Researcher: The target is a molecular chaperone from unclassified Lachnospiraceae: MEDIRTQQIEAVEVLKDYNERLVRSMKNIIPELEGDRKKDTDKFLDEIIKGINWEIGILNGTMELINEGEERVKKEEINGSILKLSKALEGKQDHEIATSLKETLPVFENFGKVAEEVLKLVK

The starting design is a 76-residue minibinder: SKIKLFFLIQNLKKMTKEEFESFLEIIKEAFKKTGGDEKELEKLIKKLEILFENGELNMLELIRFMMKVISRFELR

Predicted starting complex, target first:
């Protein structure tokens, strides 16, 4: 029987490794939405949204570990950022989506830092 | 985009149908991109669907299934 804590540690390792790719993709799509659209920009945006949901899902499953000892991720702050991005996506205006992604980017960059910090503490 | 964003839900371990379907699409797409075995994919999907319908699939269990898949999933 595998320990829940061990499962959470493995999931945070996944978060750390995936986060670099997601952040890079978020940085890369911004100029496309600001005017340099490619044939696959819509598909790329969908992939990024799925990746965002994946990281939120990991956080939902690992919040106990991530916030052990101190509050590293605040639910209300993250949900506020997600709501703003969600509204921009519903508006379907490229420039508005790009602006929201710029505001969201540091939030997701912080997830990578948090994952790294947590892993150092539990090893 | 038609994909809805998820929110953080404190202490909830049970997955919604929308979350499950979204993650299932990620698994399927990753198998397509990596050339994964379609028979293996079918077995995985059936197992996940059974666990979900029985209320036995939580986010940690799904993450564990996806760990092998996500390491191979590339964003453009």
């Amino acid at each position: 029987m595998e320990d829940i804590r061990t499962q959470q540690i493995e999931a945070v390792e996944v978060l750390k490794d995936y986060n670099e790719r997601l952040v890079r993709s978020m940085k890369n799509i911004i100029p496309e939405l600001e005017g340099d659209r490619k044939k696959d920009t819509d598909k790329f945006l969908d992939e990024i949204i799925k990746g965002i949901n994946w990281e939120i899902g990991i956080l939902n499953g690992t919040m106990e570990l991530i916030n052990e000892g101190e509050e590293r991720v605040k639910k209300e702050e993250i949900n506020g950022s997600i709501l703003k991005l969600s509204k921009a996506l519903e508006g379907k205006q490229d420039h508005e989506i790009a602006t929201s992604l710029k505001e969201t980017l540091p939030v997701f960059e912080n997830f990578g830092k948090v994952a790294e910090e947590v892993l150092k503490l539990v090893k | 985009s038609k994909i809805k964003l998820f929110f953080l839900i404190q202490n909830l371990k049970k997955m919604t149908k929308e979350e499950f379907e979204s993650f299932l699409e990620i698994i399927k797409e990753a198998f397509k991109k990596t050339g994964g075995d379609e028979k293996e994919l079918e077995k995985l999907i059936k197992k996940l669907e059974i666990l979900f319908e029985n209320g036995e699939l939580n986010m940690l269990e799904l993450i564990r299934f996806m760990m092998k898949v996500i390491s191979r999933f590339e964003l453009r």

Where do they meet?

Modeller: On a largely helical surface. The binder's N-terminal loop runs past target Asn53 and Asn60, its third helix lies against target Val14 and Trp54, and its tail reaches target Arg21 and Asp40. All structures and binding effects here are computed, with nothing measured.

Researcher: What does Glu61→Ile in the binder's third helix do?

Modeller: Glu61 only grazes target Gln7. The mutation is computed to be favorable, and this mutant becomes the template, the design that further mutations build on. Ile61 has no steady partner, so the benefit may be indirect: binder Met59 now meets target Trp54 and Ile58.

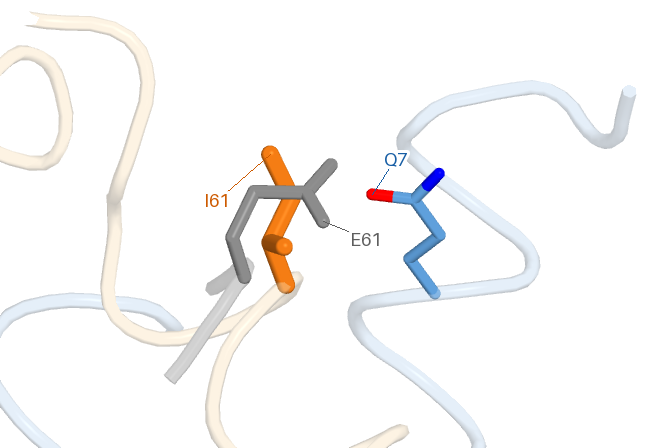
Glu61→Ile near target Gln7, with the old side chain gray, the new one orange and target residues blue. Dashes in these pictures mark polar contacts in a single prediction; the description keeps to bonds found in a majority of the models.

Researcher: And Ile9→Val, Lys32→Glu and Ile63→Val together?

Modeller: Ile9 makes a backbone hydrogen bond to target Asn60, Lys32 has no steady partner, and Ile63 touches target Ala11, Val14, Trp54 and Ile58. The mutant outperforms the template in silico, and all three mutations are kept. Val9 retains the bond, Glu32 stays free, and the smaller Val63 gives up Ile58, while binder Leu62 gains target Trp54. The helix may settle better, but no single mutation can be credited.

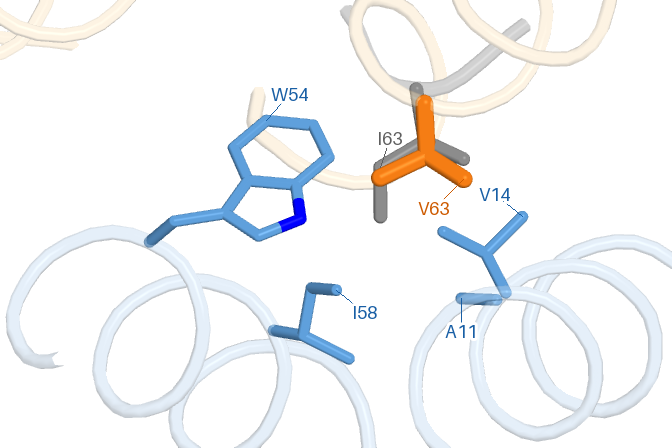
Ile63→Val among target Ala11, Val14, Trp54 and Ile58.

Researcher: What about Ile3→Tyr in the N-terminal loop?

Modeller: Ile3 rests on target Asp46, Ile49 and Lys50. Tyrosine is predicted to be tolerated, without benefit, so the template stays. The ring touches only Lys50, suggesting some latitude here in this template.

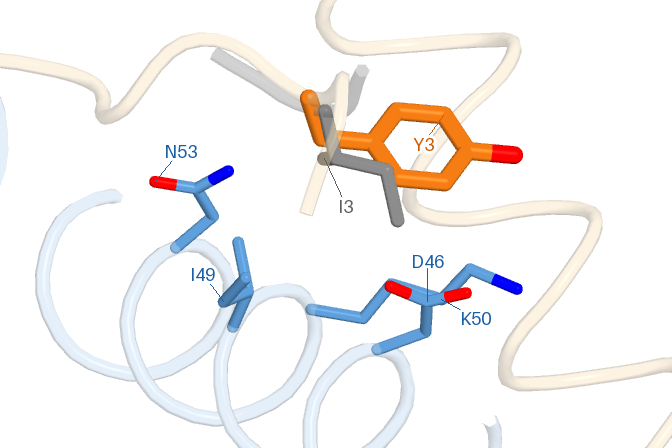
Ile3→Tyr beside target Asp46, Ile49 and Lys50.

Researcher: Suppose Ile3→Tyr comes with Phe6→Met.

Modeller: Ile3 has those same partners, and Phe6 lies against target Asn53, bonding to it through the backbone. The pair underperforms in silico. Tyr3 now meets target Leu45, Asp46, Ile49 and Leu89, Met6 adds target Ile56, and binder Ser1 loses its hydrogen bond to Asp46. Since tyrosine alone is neutral, the two replacements may fit poorly together.

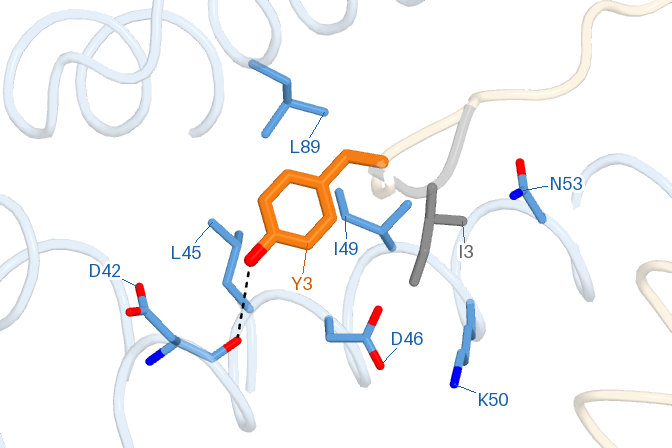
Ile3→Tyr with target Leu45, Asp46, Ile49 and Leu89.

Researcher: How does Leu5→Ile fare?

Modeller: Leu5 sits among target Ile49, Ile52, Ile82, Leu85, Ser86 and Leu89. The swap is computed to be unfavorable. Ile5 retains only Ile82, Leu85 and Leu89; branching closer to the backbone probably keeps it from filling this hydrophobic pocket.

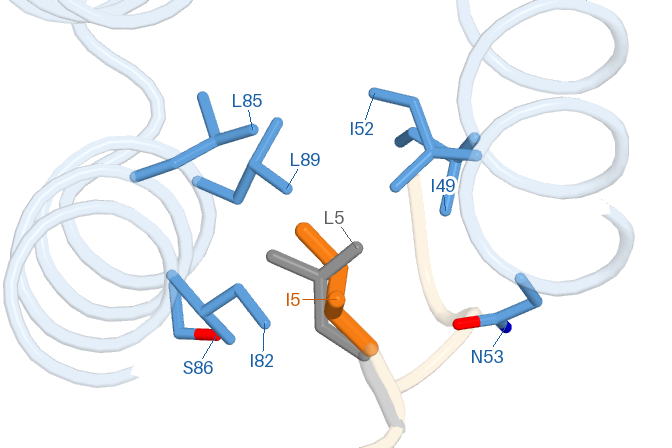
Leu5→Ile among target Ile49, Ile52, Ile82, Leu85 and Leu89.

Researcher: Take Gln10→Tyr, Met59→Leu and Leu75→Trp, all in loops.

Modeller: Gln10 contacts target Asn60 and Met63, and Met59 touches target Trp54, Gly57 and Ile58. Leu75 occupies a pocket of target Tyr18, Arg21, Leu22, Ser25, Glu47 and Ile48. The combination is predicted to be severely damaging, and no reliable binding geometry emerges. Tryptophan may be too bulky for the pocket, though its effect is not isolated.

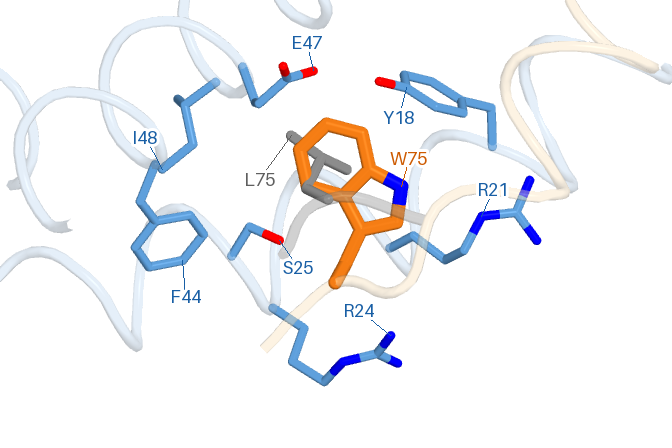
Leu75→Trp near target Tyr18, Arg21, Ser25 and Ile48.

Researcher: What of Val9→Trp with Leu60→Thr?

Modeller: Val9's backbone bonds to target Asn60, and Leu60, in the third helix, touches target Gln7 and Gln8. This mutant underperforms badly in silico. Trp9 keeps the bond and Thr60 moves to target Ile4, but binder Gln10 loses its backbone bond to Asn60. Either loop crowding or threonine's poor helix propensity could be responsible.

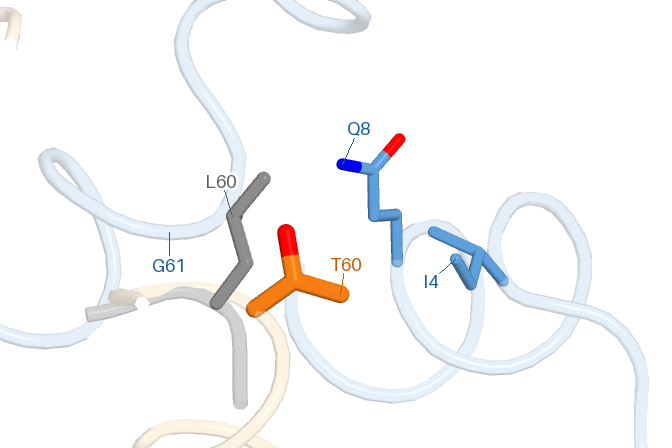
Leu60→Thr near target Ile4, Gln8 and Gly61, with the old binder overlaid on the new pose.

Researcher: And Phe6→Met with Phe73→Leu?

Modeller: Phe6 contacts target Asn53; Phe73, in the tail, lies on target Tyr18 and Trp54 with a backbone bond to target Arg21. The pair is predicted to be advantageous and joins the template. The binder shifts: Met6 extends to target Ile56 and Gly57, Leu73 keeps both aromatic partners without the bond, and binder Val9 gains a backbone bond to target Lys75. Binder Phe7 leaves target Asn79 and Ile82. Replacing rigid rings may allow a better seating, though the mutations' shares are unknown.

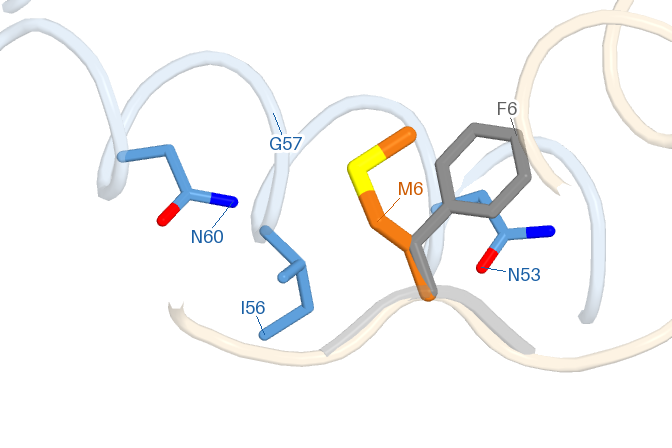
Phe6→Met beside target Asn53, Ile56, Gly57 and Asn60.

Researcher: How about Gln10→Asn, Ile70→Val and Ser71→Lys?

Modeller: Gln10 now only brushes target Lys75, Glu76 and Asn79. In the third helix, Ile70 touches target Tyr18 and Trp54, while Ser71 has no steady partner. The set is computed to be strongly unfavorable. Yet Val70 keeps both partners and adds target Val14, Asn10 remains peripheral and Lys71 is free, so the contacts leave the drop unexplained.

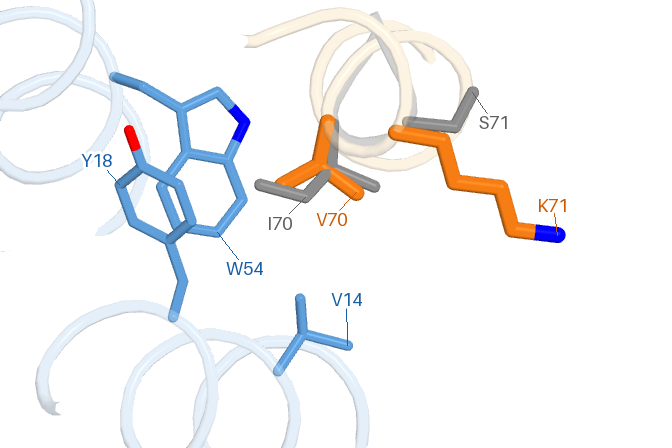
Ile70→Val and Ser71→Lys with target Val14, Tyr18 and Trp54.

Researcher: What if Ile70→Val accompanies Leu75→Lys?

Modeller: Ile70 leans on target Tyr18 and Trp54, and Leu75 fills its pocket, with a backbone bond to target Arg21. The mutant underperforms by a wide margin in silico and cannot be placed with confidence. Burying a positive charge beside Arg21 is a plausible cost, although Val70 may contribute.

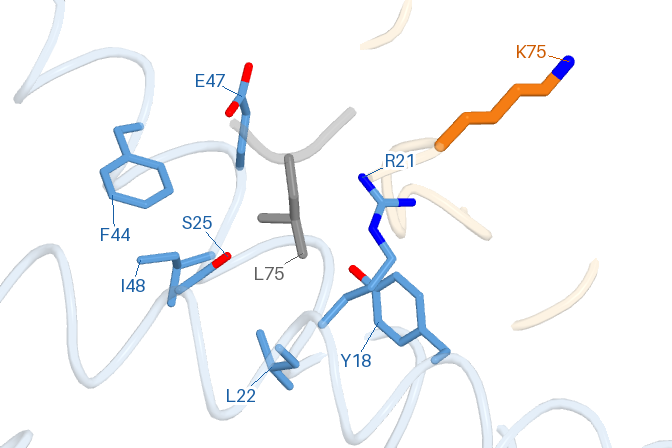
Leu75→Lys overlaid on the earlier design's pose, near target Tyr18, Arg21, Leu22 and Glu47.

Researcher: And Met67→Ile alone?

Modeller: Met67 reaches from the third helix to target Glu10, Ala11 and Val14. Isoleucine is predicted to be highly damaging. It keeps those partners, but binder Arg64 loses its hydrogen bond to target Gln7, and binder Met66 leaves target Ile58. A stiff, beta-branched side chain may disturb how the helix sits.

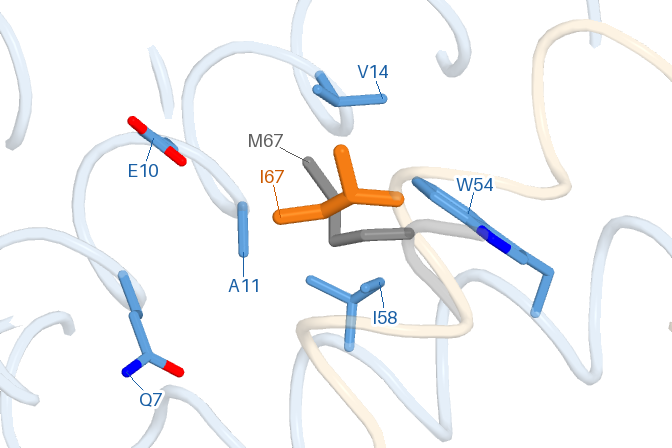
Met67→Ile facing target Gln7, Glu10, Ala11 and Val14.

Researcher: Consider Leu8→Lys, Leu60→Val and Arg76→Leu.

Modeller: Leu8 nestles among target Ile56, Leu59, Asn60, Lys75 and Ile78; Leu60 touches target Gln7; and Arg76 forms salt bridges with target Glu32 and Asp40. These mutations are computed to be very unfavorable, leaving no trustworthy pose. Charging a hydrophobic anchor and removing the salt bridges could each hurt.

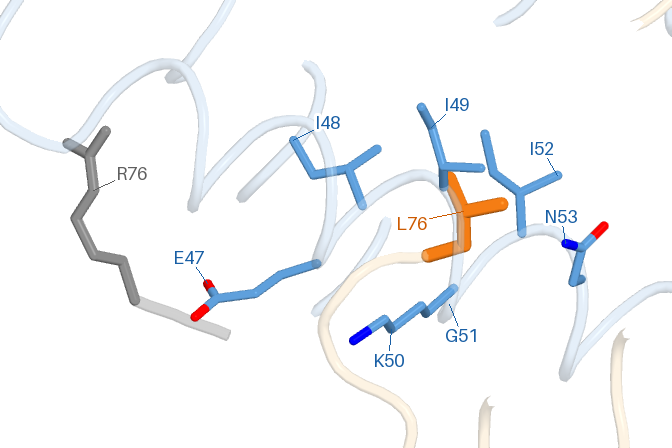
Arg76→Leu overlaid on the earlier design's pose, with target Glu47 through Asn53.

Researcher: What does Leu5→Ile do on the current template?

Modeller: Here Leu5 touches target Ile52, Ile82, Leu85, Ser86 and Leu89. The mutation is predicted to be severely damaging, with no dependable placement of the binder. Again, the pocket seems to need leucine's shape as well as its hydrophobicity.

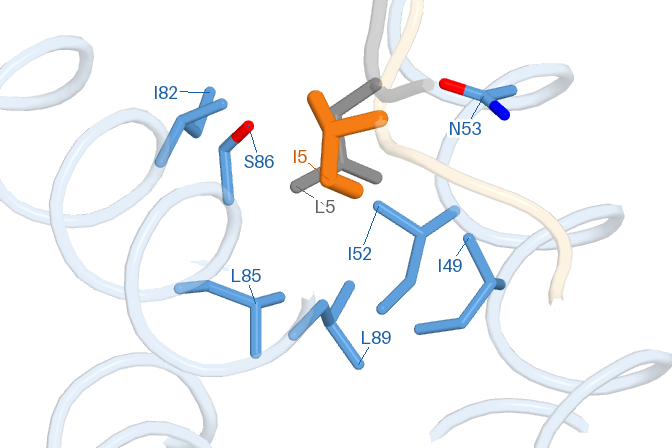
Leu5→Ile with target Ile52, Ile82, Leu85, Ser86 and Leu89.

Researcher: And Gln10→Asn with Glu74→Leu?

Modeller: Gln10 skims the target around Asn79, while Glu74 sits near the like-charged target Glu47. In silico, the mutant underperforms heavily. Asn10 gains a backbone bond to target Asn60, and Leu74 takes the pocket that binder Leu75 fills in the template. The tail may slip out of register, outweighing any relief of repulsion, though Asn10 could share the blame.

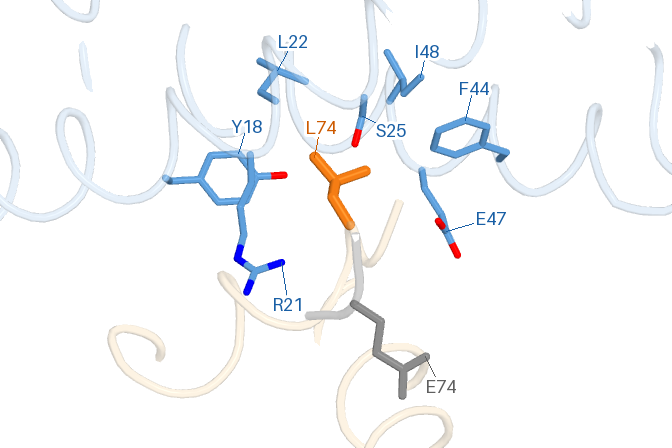
Glu74→Leu near target Tyr18, Arg21 and Glu47, with the old binder overlaid on the new pose.

Researcher: What happens with Leu62→Thr and Leu75→Ser?

Modeller: Leu62, in the third helix, covers target Gly57, and Leu75 holds the pocket by target Leu22 and Ile48. The pair is computed to be strongly unfavorable. In a shifted pose, Thr62 hydrogen-bonds to target Trp54 and Ser75 to target Arg24. These polar contacts probably cannot repay the lost hydrophobic burial.

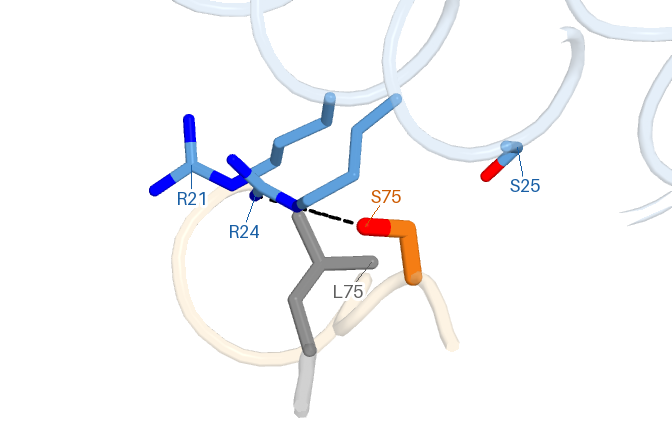
Leu75→Ser near target Arg21, Arg24 and Ser25, with the old binder overlaid on the new pose.

Researcher: How do Ile3→Arg, Thr34→Glu and Arg76→Trp fare?

Modeller: Ile3 touches target Asp46, Ile49 and Lys50, Thr34 grazes that lysine, and Arg76 pairs with target Glu32 and Asp40. The trio is predicted to be very damaging. The binder moves, with Arg3 forming salt bridges to target Asp42 and Asp46, Glu34 unengaged, and Trp76 merely brushing target Tyr18 and Arg21. The new bridges apparently fail to offset a loosened tail.

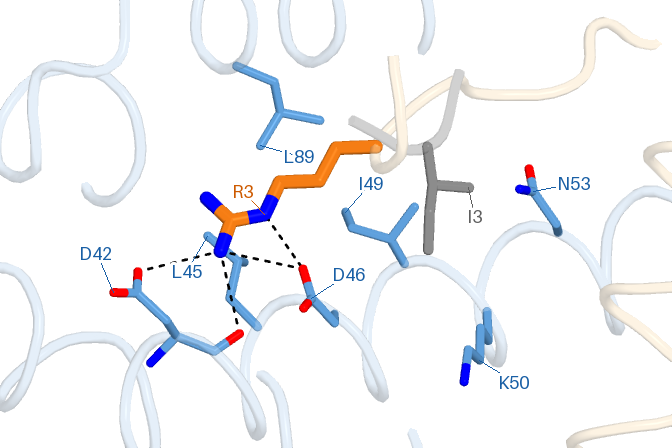
Ile3→Arg beside target Asp42, Leu45, Asp46 and Ile49.

Researcher: What about Phe7→Leu with Ile70→Val?

Modeller: Phe7 bonds through its backbone to target Asn60, and Ile70 spans target Tyr18 and Trp54. This mutant greatly underperforms in silico. Leu7 keeps the bond and adds target Asn79, Ile82 and Leu83, while Val70 loses Tyr18. Every Val70 mutant does poorly, hinting that isoleucine's extra carbon matters, but none isolates it.

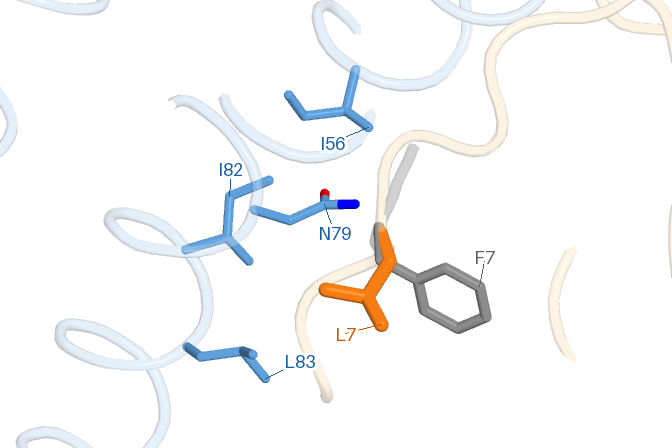
Phe7→Leu near target Ile56, Asn79, Ile82 and Leu83.

Researcher: And Ile3→Tyr alone on this template?

Modeller: Ile3 still rests on target Asp46, Ile49 and Lys50. Now the mutation is computed to be unfavorable. Tyr3 trades Lys50 for target Leu45 and Leu89, and binder Leu5 loses target Ile52. This echoes the earlier pairing with Met6, suggesting that tolerance for tyrosine depends on binder position 6.

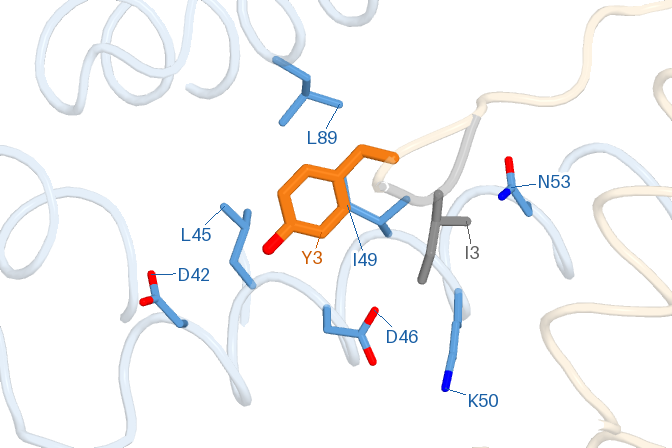
Ile3→Tyr among target Leu45, Asp46, Ile49 and Leu89.

Researcher: What of Phe31→Tyr, Met66→Thr and Leu75→Glu?

Modeller: Phe31, in the first helix, touches target Asn53; Met66 covers target Trp54, Gly57 and Ile58; and Leu75 fills its pocket. Together they are predicted to be highly damaging. The pose changes, Tyr31 disengages, and Thr66 hardly reaches Trp54. Glu75 forms salt bridges with target Arg21 and Arg24 but abandons most of the pocket, so lost hydrophobic packing is the likely cost.

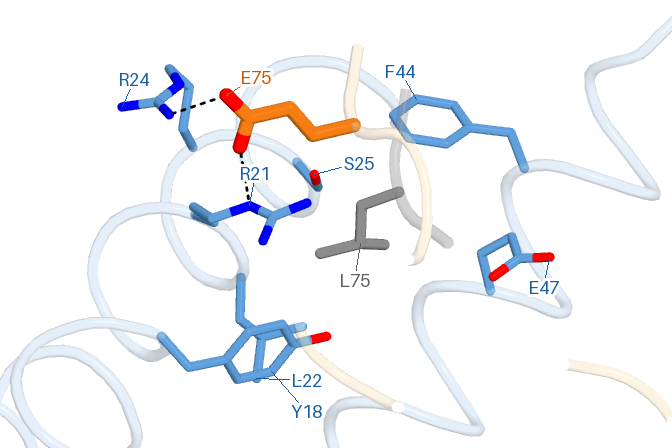
Leu75→Glu near target Tyr18, Arg21, Leu22 and Arg24.

Researcher: Which design is best overall?

Modeller: The one carrying Phe6→Met, Ile9→Val, Lys32→Glu, Glu61→Ile, Ile63→Val and Phe73→Leu. It far outperforms the start in silico and has a confidently predicted interface: SKIKLMFLVQNLKKMTKEEFESFLEIIKEAFEKTGGDEKELEKLIKKLEILFENGELNMLILVRFMMKVISRLELR

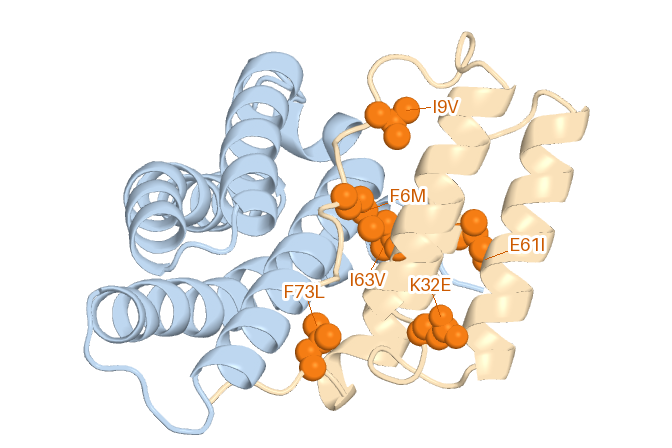
The final complex, with the target pale blue, the binder pale orange and side chains that differ from the start as orange spheres.

Researcher: So what does this target want from a binder?

Modeller: The predictions favor an N-terminal loop whose backbone bonds to target Asn53, Asn60 and Asn79, with binder Ile3, Leu5, Met6 and Leu8 supplying hydrophobic side chains. Along target Val14, Tyr18 and Trp54, they favor flexible methionines at binder positions 66 and 67, followed by aliphatic Ile70 and Leu73. In the tail, they favor Leu75 in its pocket and Arg76 beside target Glu32 and Asp40.

Single mutations argue against isoleucine at binder positions 5 and 67, and against tyrosine at 3 in the final template. Combined mutations argue, less directly, against bulky, polar or charged residues at 75, leucine at 74, valine at 70 and losing Arg76. In these predictions, new hydrogen bonds or salt bridges do not make up for abandoning an existing anchor.